Binding a helix and loop surface on a Ralstonia LuxR-type protein

How can an antibody hold a surface that mixes positive charge, exposed backbone and oily side chains? This site on an HTH luxR-type domain-containing protein from Ralstonia has all three, in a short loop of glycine, valine and arginine and the helices around it. All structures and binding outcomes here are computed predictions, not measurements.

Target: MLAERSPLAQLQERLAPHESRVLHLLLTEAAEKQIAEQLGLAISTTHSYITNVYRKFGVRGRAGLMSLWLKEMQNR

Starting antibody Fv: VH: QVQLQETGGGLVQPGGSMKISCVTSGFTFSDYVMSWVRQSPGKGLEWVAEINTELSGGTTYYAPSVKGRFTVSRDDSQNMVYLQMNNLRAEDTGIYYCAQIDTEIWAMDYWGQGTTVTVSS VL: DIVLTQTPLTLPVSPGQRATISCRASQSLDELDGNYFNWYQQKPGQPPKLLVHAISNLASGVPARFSGSGSGTDFTLTIHPVEPEDFATYYCQQMSEFTVTFGGGTKLEIK

Predicted complex (target, then binder):
Amino acid sequence: MLAERSPLAQLQERLAPHESRVLHLLLTEAAEKQIAEQLGLAISTTHSYITNVYRKFGVRGRAGLMSLWLKEMQNR
Amino acid sequence: QVQLQETGGGLVQPGGSMKISCVTSGFTFSDYVMSWVRQSPGKGLEWVAEINTELSGGTTYYAPSVKGRFTVSRDDSQNMVYLQMNNLRAEDTGIYYCAQIDTEIWAMDYWGQGTTVTVSS
Amino acid sequence: DIVLTQTPLTLPVSPGQRATISCRASQSLDELDGNYFNWYQQKPGQPPKLLVHAISNLASGVPARFSGSGSGTDFTLTIHPVEPEDFATYYCQQMSEFTVTFGGGTKLEIK
């Protein structure tokens, strides 16, 4: 079966497992410290993962990232 | 070798419309955020518009001075970015550059040579 | 919107001397999520060229005589020593979450 997926779903599938976990937590508005605690990571490692997620989605920060999902929700 | 080339500029009357284009090569266009920056005679640089990748929904952002009048779009199958400019004003006169935004550093690292748009009665 | 104010507008210097260009933001950039600060060089008849990104990081191929610094509202580009090929116009730029703005430019001229 070859169903056309949403652009954001396709991009999510390109994420490494740790990036997918970070993305999920970013979308819950968890603070960076909370993300680090939940994932058992150092703050600096967590920051790098967050920055990589932003880069892959073409956004500069969380407000931009969340706006992509708000647009996606409107189209569902 | 990265190349960007703008085309479609020219003379247009106030209130008129114009569409300019940017053709790109030498990089995987579909992976990049693209932007339009203009430069008026005797003035500096002004950011006009930005468009995200199609996988990120092709989300667009605009400078307040052009929002509602200008529309940026892209066609990844042709490696093209466009700027539709409506209800043009004298203040829109300038050289229009397309630029590639490097999302690892968040800077405009490659620019075209520009196309000139003149809005004059 | 964040306004960037560059000073001076014109900076006459002799080759071999030090040039200092200032860019002031209308609000602190330290408090903005997703904010980036860059410098560009532009010569007549050419598009801008990236010079410095992330305040102080030199773009590829940019010589070490260029340096960027700053924080908050105050940012500086320094050229030392100035070489003949450095006479050009310099622009600061900030990228925020949803907007990009440039400074008004500083023209570095031979004295």

Numbering runs sequentially along each chain. Antibody residues are marked heavy or light, and unmarked ones belong to the target. Each round mutates the running best, initially the starting design.

Round 1. Which way does predicted binding change with heavy glutamate 54 to arginine plus light aspartate 33 to arginine?

Result: Predicted binding deteriorates. Heavy position 54 grazes Pro7 either way, while light position 33 loses its faint contacts with Tyr54, Gly61 and Arg62. Added positive charge may suit this arginine-rich site poorly, though neither mutation is isolated.

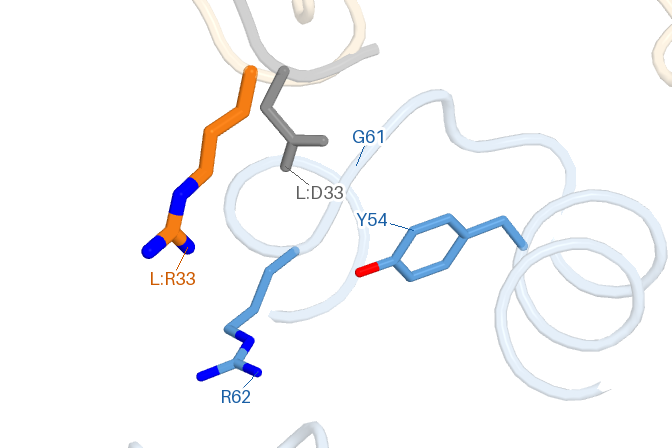
Light aspartate 33 (gray) to arginine (orange), with target Tyr54, Gly61 and Arg62 (blue). The close-ups each come from a single predicted structure, whose polar contacts are dashed; the text goes by what most predictions agree on, which may be fewer bonds.

Round 2. What does light phenylalanine 98 to glutamate do to modelled binding?

Result: It weakens modelled binding. The ring rests on Ala63 and Gly64, whereas glutamate only brushes Arg60, and heavy Thr59 leaves Leu68. These small helix residues probably prefer a nonpolar cover.

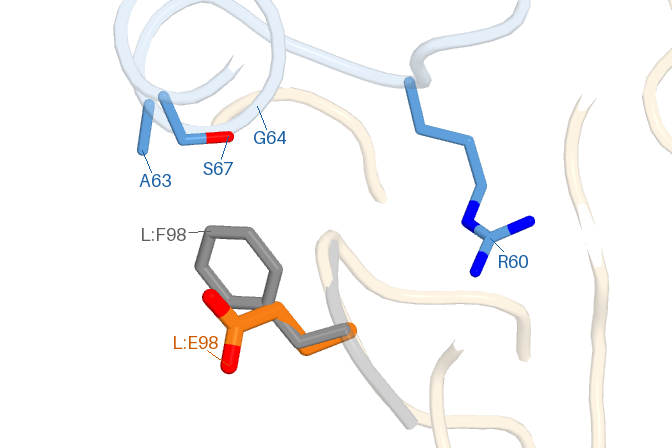
Light phenylalanine 98 to glutamate, with target Arg60, Ala63 and Gly64.

Round 3. Where does computed binding move with heavy asparagine 52 to leucine?

Result: Downward, in the prediction. The amide hydrogen-bonds to the backbone of Phe57 and Gly58. Leucine touches Val59 but cannot make those bonds, which likely explains the drop. Contacts elsewhere with Leu68 and Gly64 also disappear.

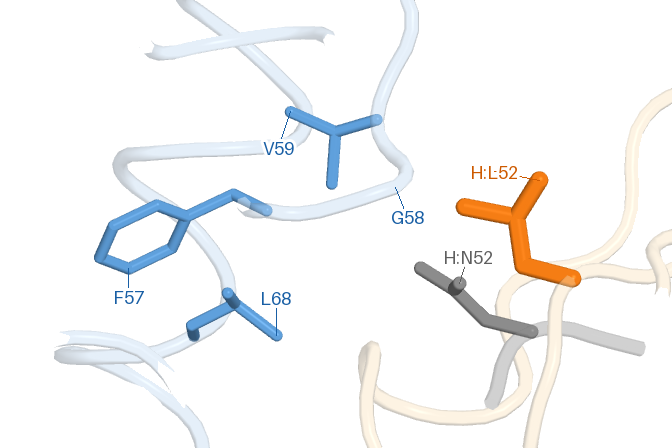
Heavy asparagine 52 to leucine, with target Phe57, Gly58 and Val59.

Round 4. Is heavy asparagine 52 to tyrosine expected to increase affinity?

Result: No, a large decrease is expected. No reliable bound arrangement emerges. The ring may be too bulky where asparagine sits against Gly58.

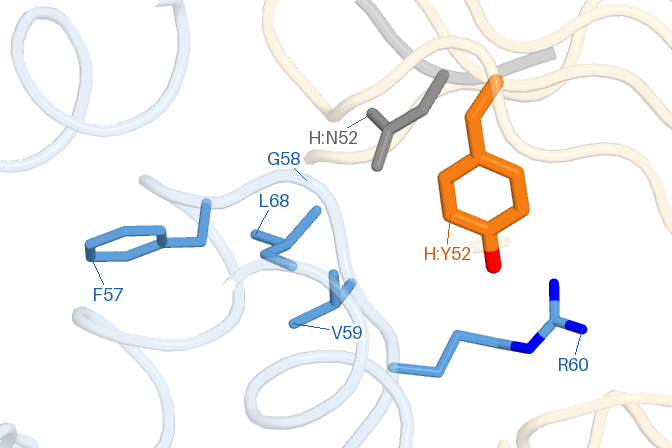
Heavy asparagine 52 to tyrosine, with target Phe57, Gly58 and Val59.

Round 5. Should heavy glutamate 50 to aspartate plus light methionine 95 to glutamate be avoided?

Result: Yes, predicted binding drops. Both new acids form salt bridges with Arg60, but the backbones of light Ser96 and light Glu97 lose their hydrogen bonds to it. Although light Glu97 gains other contacts, the pair may disturb how the arginine sits.

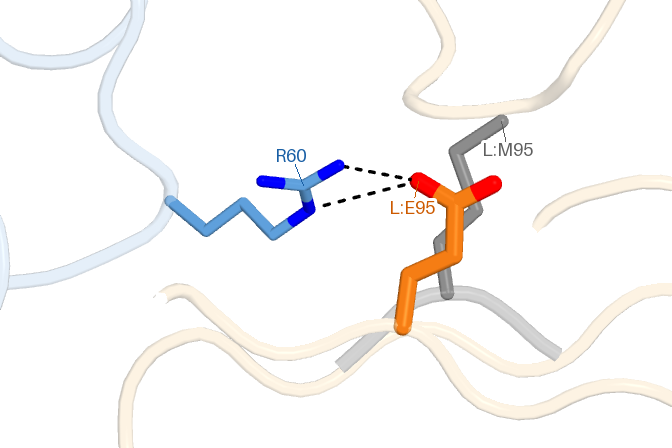
Light methionine 95 to glutamate, with target Arg60.

Round 6. Is heavy valine 33 to leucine plus heavy serine 56 to alanine an upgrade?

Result: Yes, a predicted upgrade. The longer leucine settles against Gly58, which valine hardly reaches. Alanine gives up serine's hydrogen bond to the Phe57 backbone and lies loosely among Leu8, Leu11, Phe57 and Leu68. A Pro7 contact and a hydrogen bond to Arg60 also go. Better nonpolar fit may outweigh these losses, but the credit cannot be divided. Both mutations enter the running best.

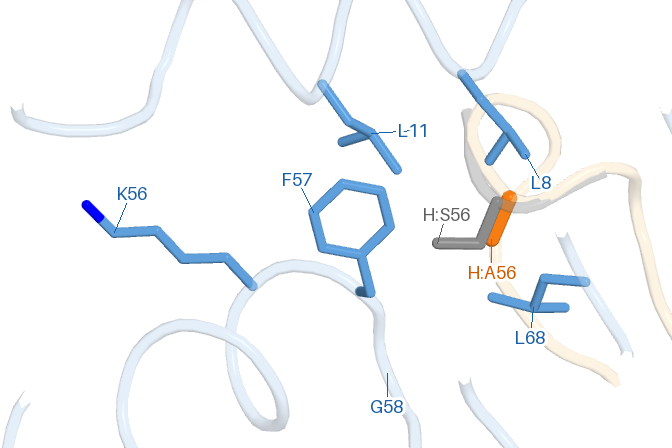
Heavy serine 56 to alanine, with target Leu8, Leu11, Phe57 and Leu68.

Round 7. Which way does predicted binding change with heavy alanine 56 to proline plus heavy threonine 103 to isoleucine?

Result: Predicted binding worsens. Proline meets Leu11 and isoleucine meets Arg55 more fully than their predecessors, so contacts do not explain the loss. Proline might strain its loop.

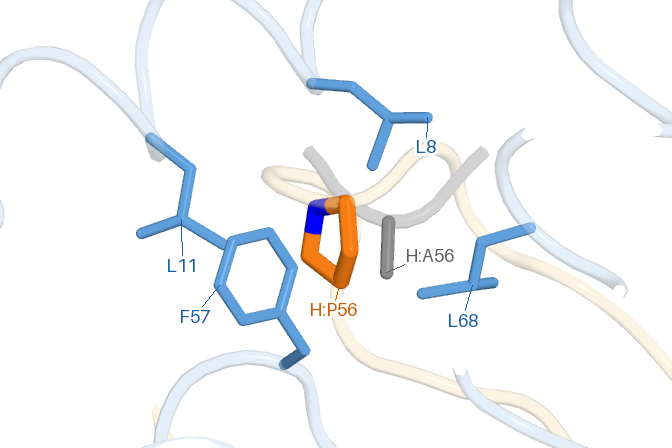
Heavy alanine 56 to proline, with target Leu8, Leu11, Phe57 and Leu68.

Round 8. What does light asparagine 35 to serine do to modelled binding?

Result: Modelled binding holds about steady. Neither residue makes lasting contact with the target, and the mutation is not kept.

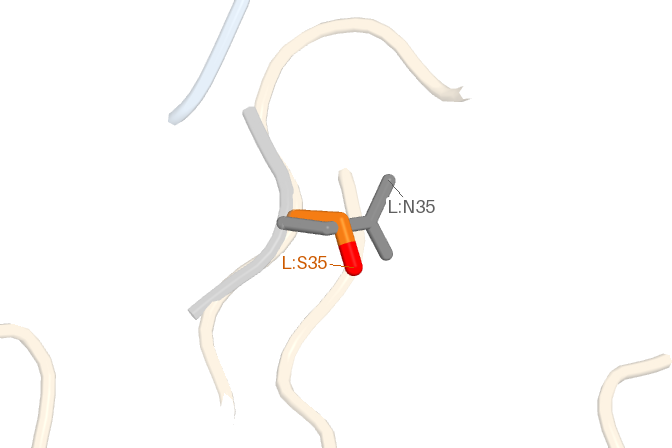
Light asparagine 35 to serine, with no target residue near enough to draw.

Round 9. Where does computed binding move with light serine 96 to asparagine?

Result: Computed binding stays roughly flat. This position bonds to Arg60 through its backbone, which either residue supplies. Light Asp33 loses a hydrogen bond to the Arg62 backbone without evident cost. Serine stays.

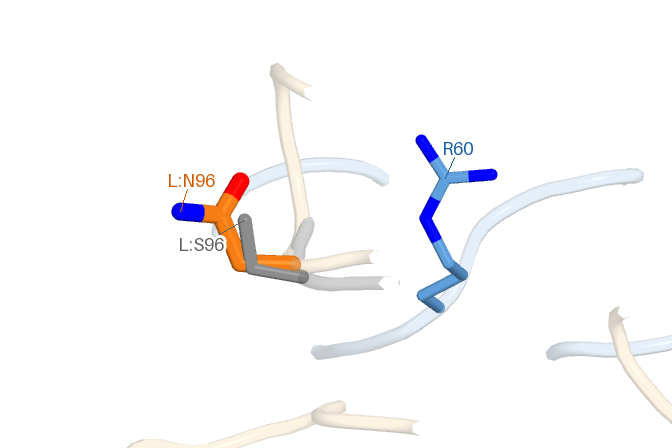
Light serine 96 to asparagine, with target Arg60.

Round 10. Is heavy glutamate 50 to serine expected to increase affinity?

Result: No, a steep decrease is expected. The complex can no longer be placed with confidence, probably because short, neutral serine cannot replace the salt bridge to Arg60.

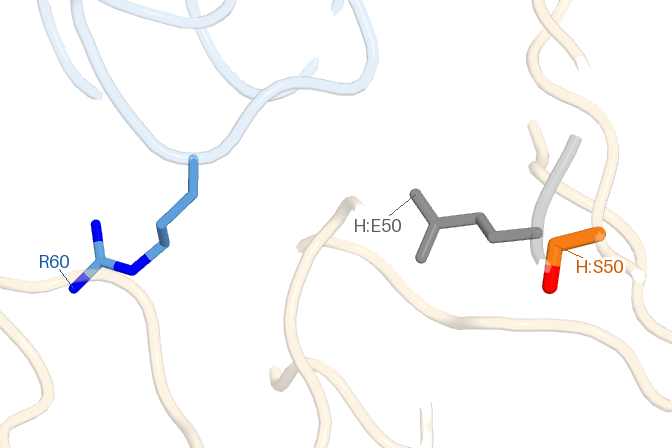
Heavy glutamate 50 to serine, with target Arg60.

Round 11. Should heavy threonine 59 to isoleucine be avoided?

Result: Not necessarily, as it is predicted to be about neutral. Isoleucine keeps Leu68 and Lys71 and adds Ser67, while contacts form elsewhere with Pro7 and Arg60. These additions bring no clear gain, and threonine stays.

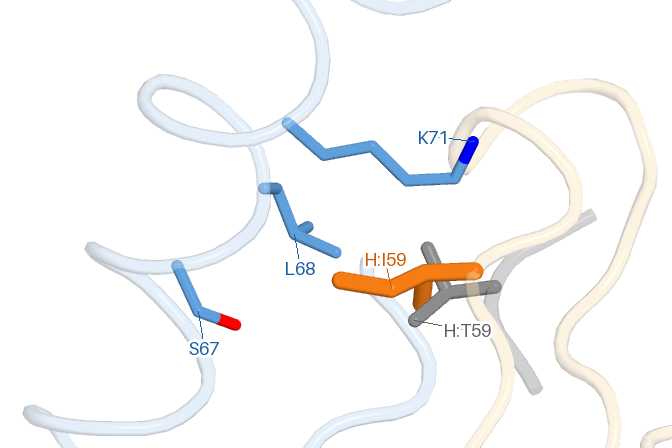
Heavy threonine 59 to isoleucine, with target Ser67, Leu68 and Lys71.

Round 12. Is light valine 100 to tyrosine an upgrade?

Result: No, a large predicted downgrade. Valine just skims Arg60, and with tyrosine the bound arrangement is uncertain. The ring may crowd the space the arginine needs.

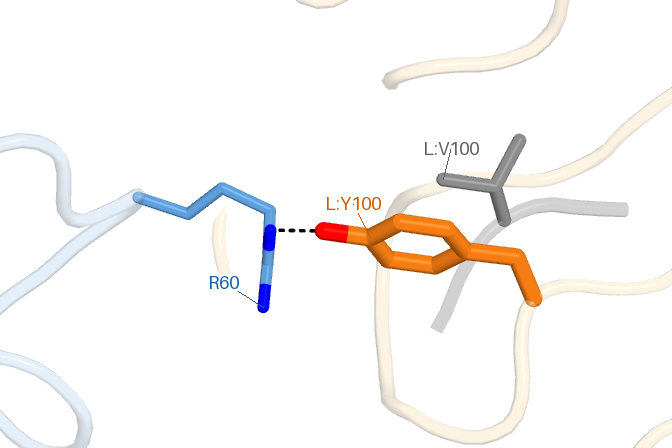
Light valine 100 to tyrosine, with target Arg60.

Round 13. Which way does predicted binding change with heavy aspartate 31 to asparagine plus heavy glutamate 50 to leucine?

Result: Predicted binding deteriorates sharply, leaving no trustworthy complex. Heavy Asp31 has no stable target contact, so the missing salt bridge to Arg60 is the likelier cause, as round 10 suggests.

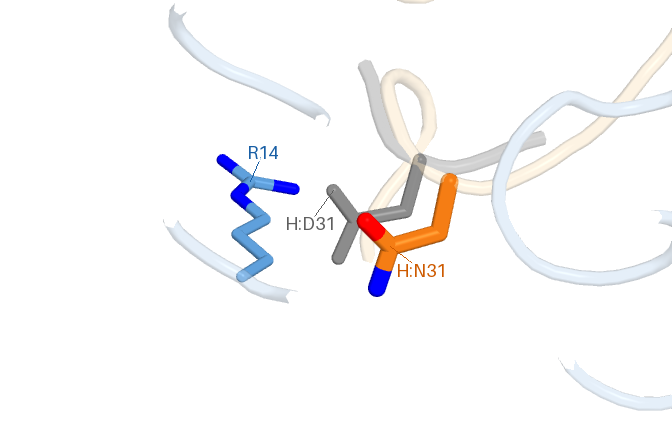
Heavy aspartate 31 to asparagine, overlaid on the earlier design's pose, with target Arg14.

Round 14. What does light phenylalanine 98 to glutamine do to modelled binding?

Result: It weakens modelled binding. Like glutamate, glutamine leaves Ala63 and Gly64 and only grazes Arg60. Since it is neutral, the lost ring seems a better explanation than charge for both results.

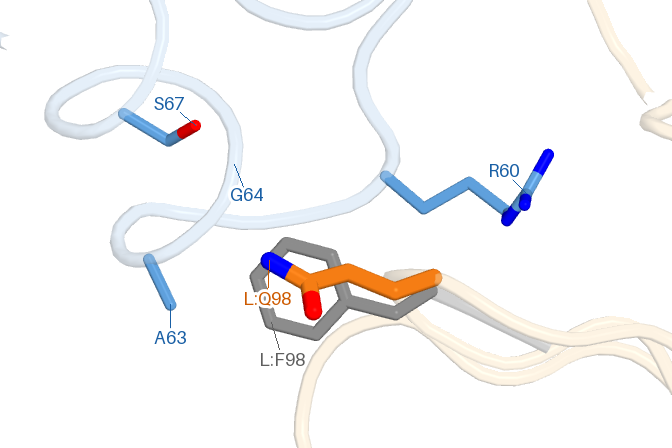
Light phenylalanine 98 to glutamine, with target Arg60, Ala63 and Gly64.

Round 15. Where does computed binding move with light glutamate 97 to tryptophan?

Result: Computed binding falls steeply. Glutamate accepts hydrogen bonds from the backbone of Ala63 and Gly64, near a helix start where free NH groups suit an acid. Tryptophan lies against these residues and Ser67 without such bonds, and light Phe98 loses its hold on Ala63 and Gly64.

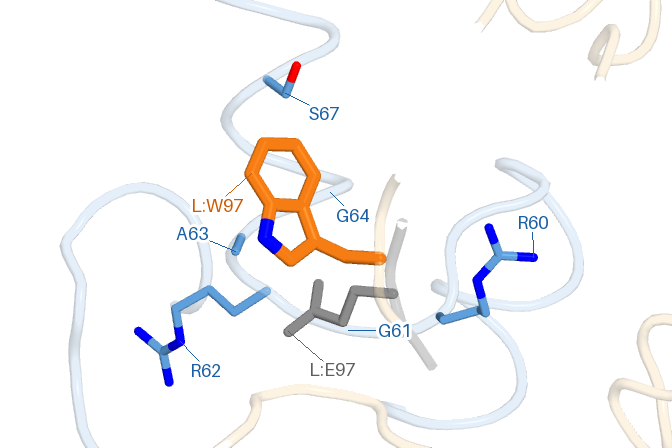
Light glutamate 97 to tryptophan, with target Gly61, Ala63, Gly64 and Ser67.

Round 16. Is light tyrosine 36 to leucine plus light glutamate 97 to tryptophan expected to increase affinity?

Result: No, a decrease is expected. Leucine still flanks Arg60, but glutamate's hydrogen bonds are again missing. The loss is milder than with tryptophan alone, perhaps because light Phe98 keeps its contacts and adds Ser67.

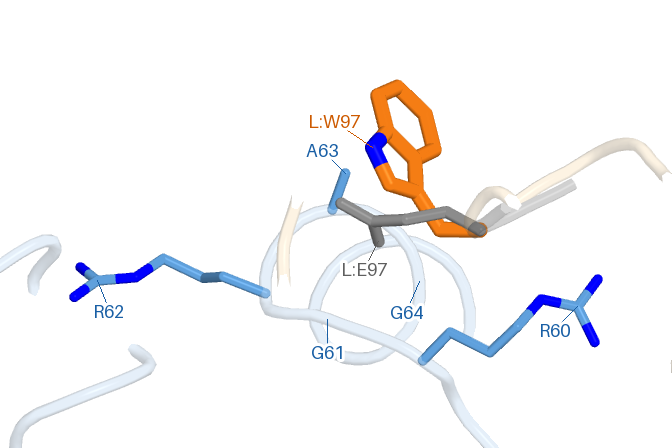
Light glutamate 97 to tryptophan, with target Gly61, Ala63 and Gly64.

Round 17. Should heavy glycine 57 to leucine be avoided?

Result: No, it boosts predicted binding. Glycine makes no lasting contact, whereas leucine reaches Pro7, Leu8, Lys71 and Glu72, and its backbone hydrogen-bonds to Lys71. Heavy Leu55 regains Pro7 and light Glu97 bonds to the Arg62 backbone, though heavy Thr59 leaves Leu68. Burying surface between two helices probably supplies the gain, and the mutation is kept.

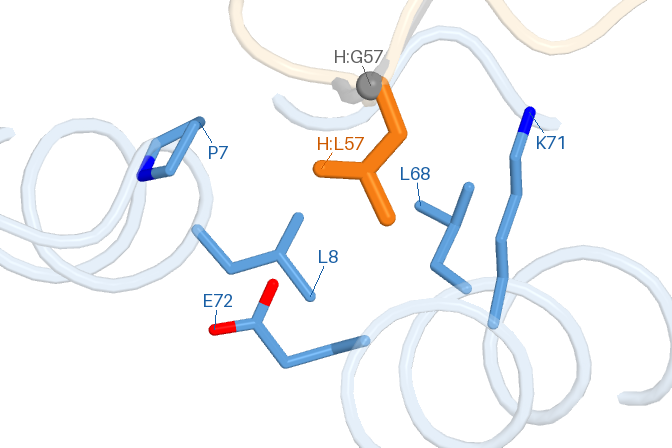
Heavy glycine 57 to leucine, with target Pro7, Leu8, Lys71 and Glu72.

The overall best carries heavy Leu33, heavy Ala56 and heavy Leu57. It has a confidently modelled interface and is predicted to bind far better than the start.

Final design: VH: QVQLQETGGGLVQPGGSMKISCVTSGFTFSDYLMSWVRQSPGKGLEWVAEINTELALGTTYYAPSVKGRFTVSRDDSQNMVYLQMNNLRAEDTGIYYCAQIDTEIWAMDYWGQGTTVTVSS VL: DIVLTQTPLTLPVSPGQRATISCRASQSLDELDGNYFNWYQQKPGQPPKLLVHAISNLASGVPARFSGSGSGTDFTLTIHPVEPEDFATYYCQQMSEFTVTFGGGTKLEIK

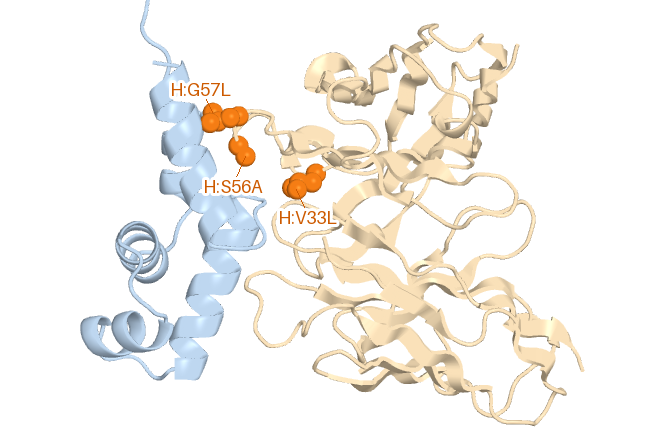
The final complex, with the target pale blue, the antibody pale orange and mutated side chains as orange spheres.

The predictions favor a binder that encloses Arg60, with heavy Glu50 supplying the opposite charge and heavy Trp106, light Tyr36 and light Met95 forming the walls. They favor polar partners for exposed backbone, namely an amide at heavy 52 and an acid at light 97, along with a nonpolar ring at light 98. Heavy Glu104 pairs with Arg55 and heavy Leu55 covers Pro7, Gln10 and Leu11, though neither is varied here.

The predicted gains come from nonpolar side chains: leucine at heavy 57, and leucine at heavy 33 together with alanine at heavy 56. The predictions argue against removing the acid at heavy 50, putting a bulky ring at heavy 52 or light 100, or giving up the hydrogen bonds at heavy 52 and light 97. More tentatively, they also argue against adding positive charge.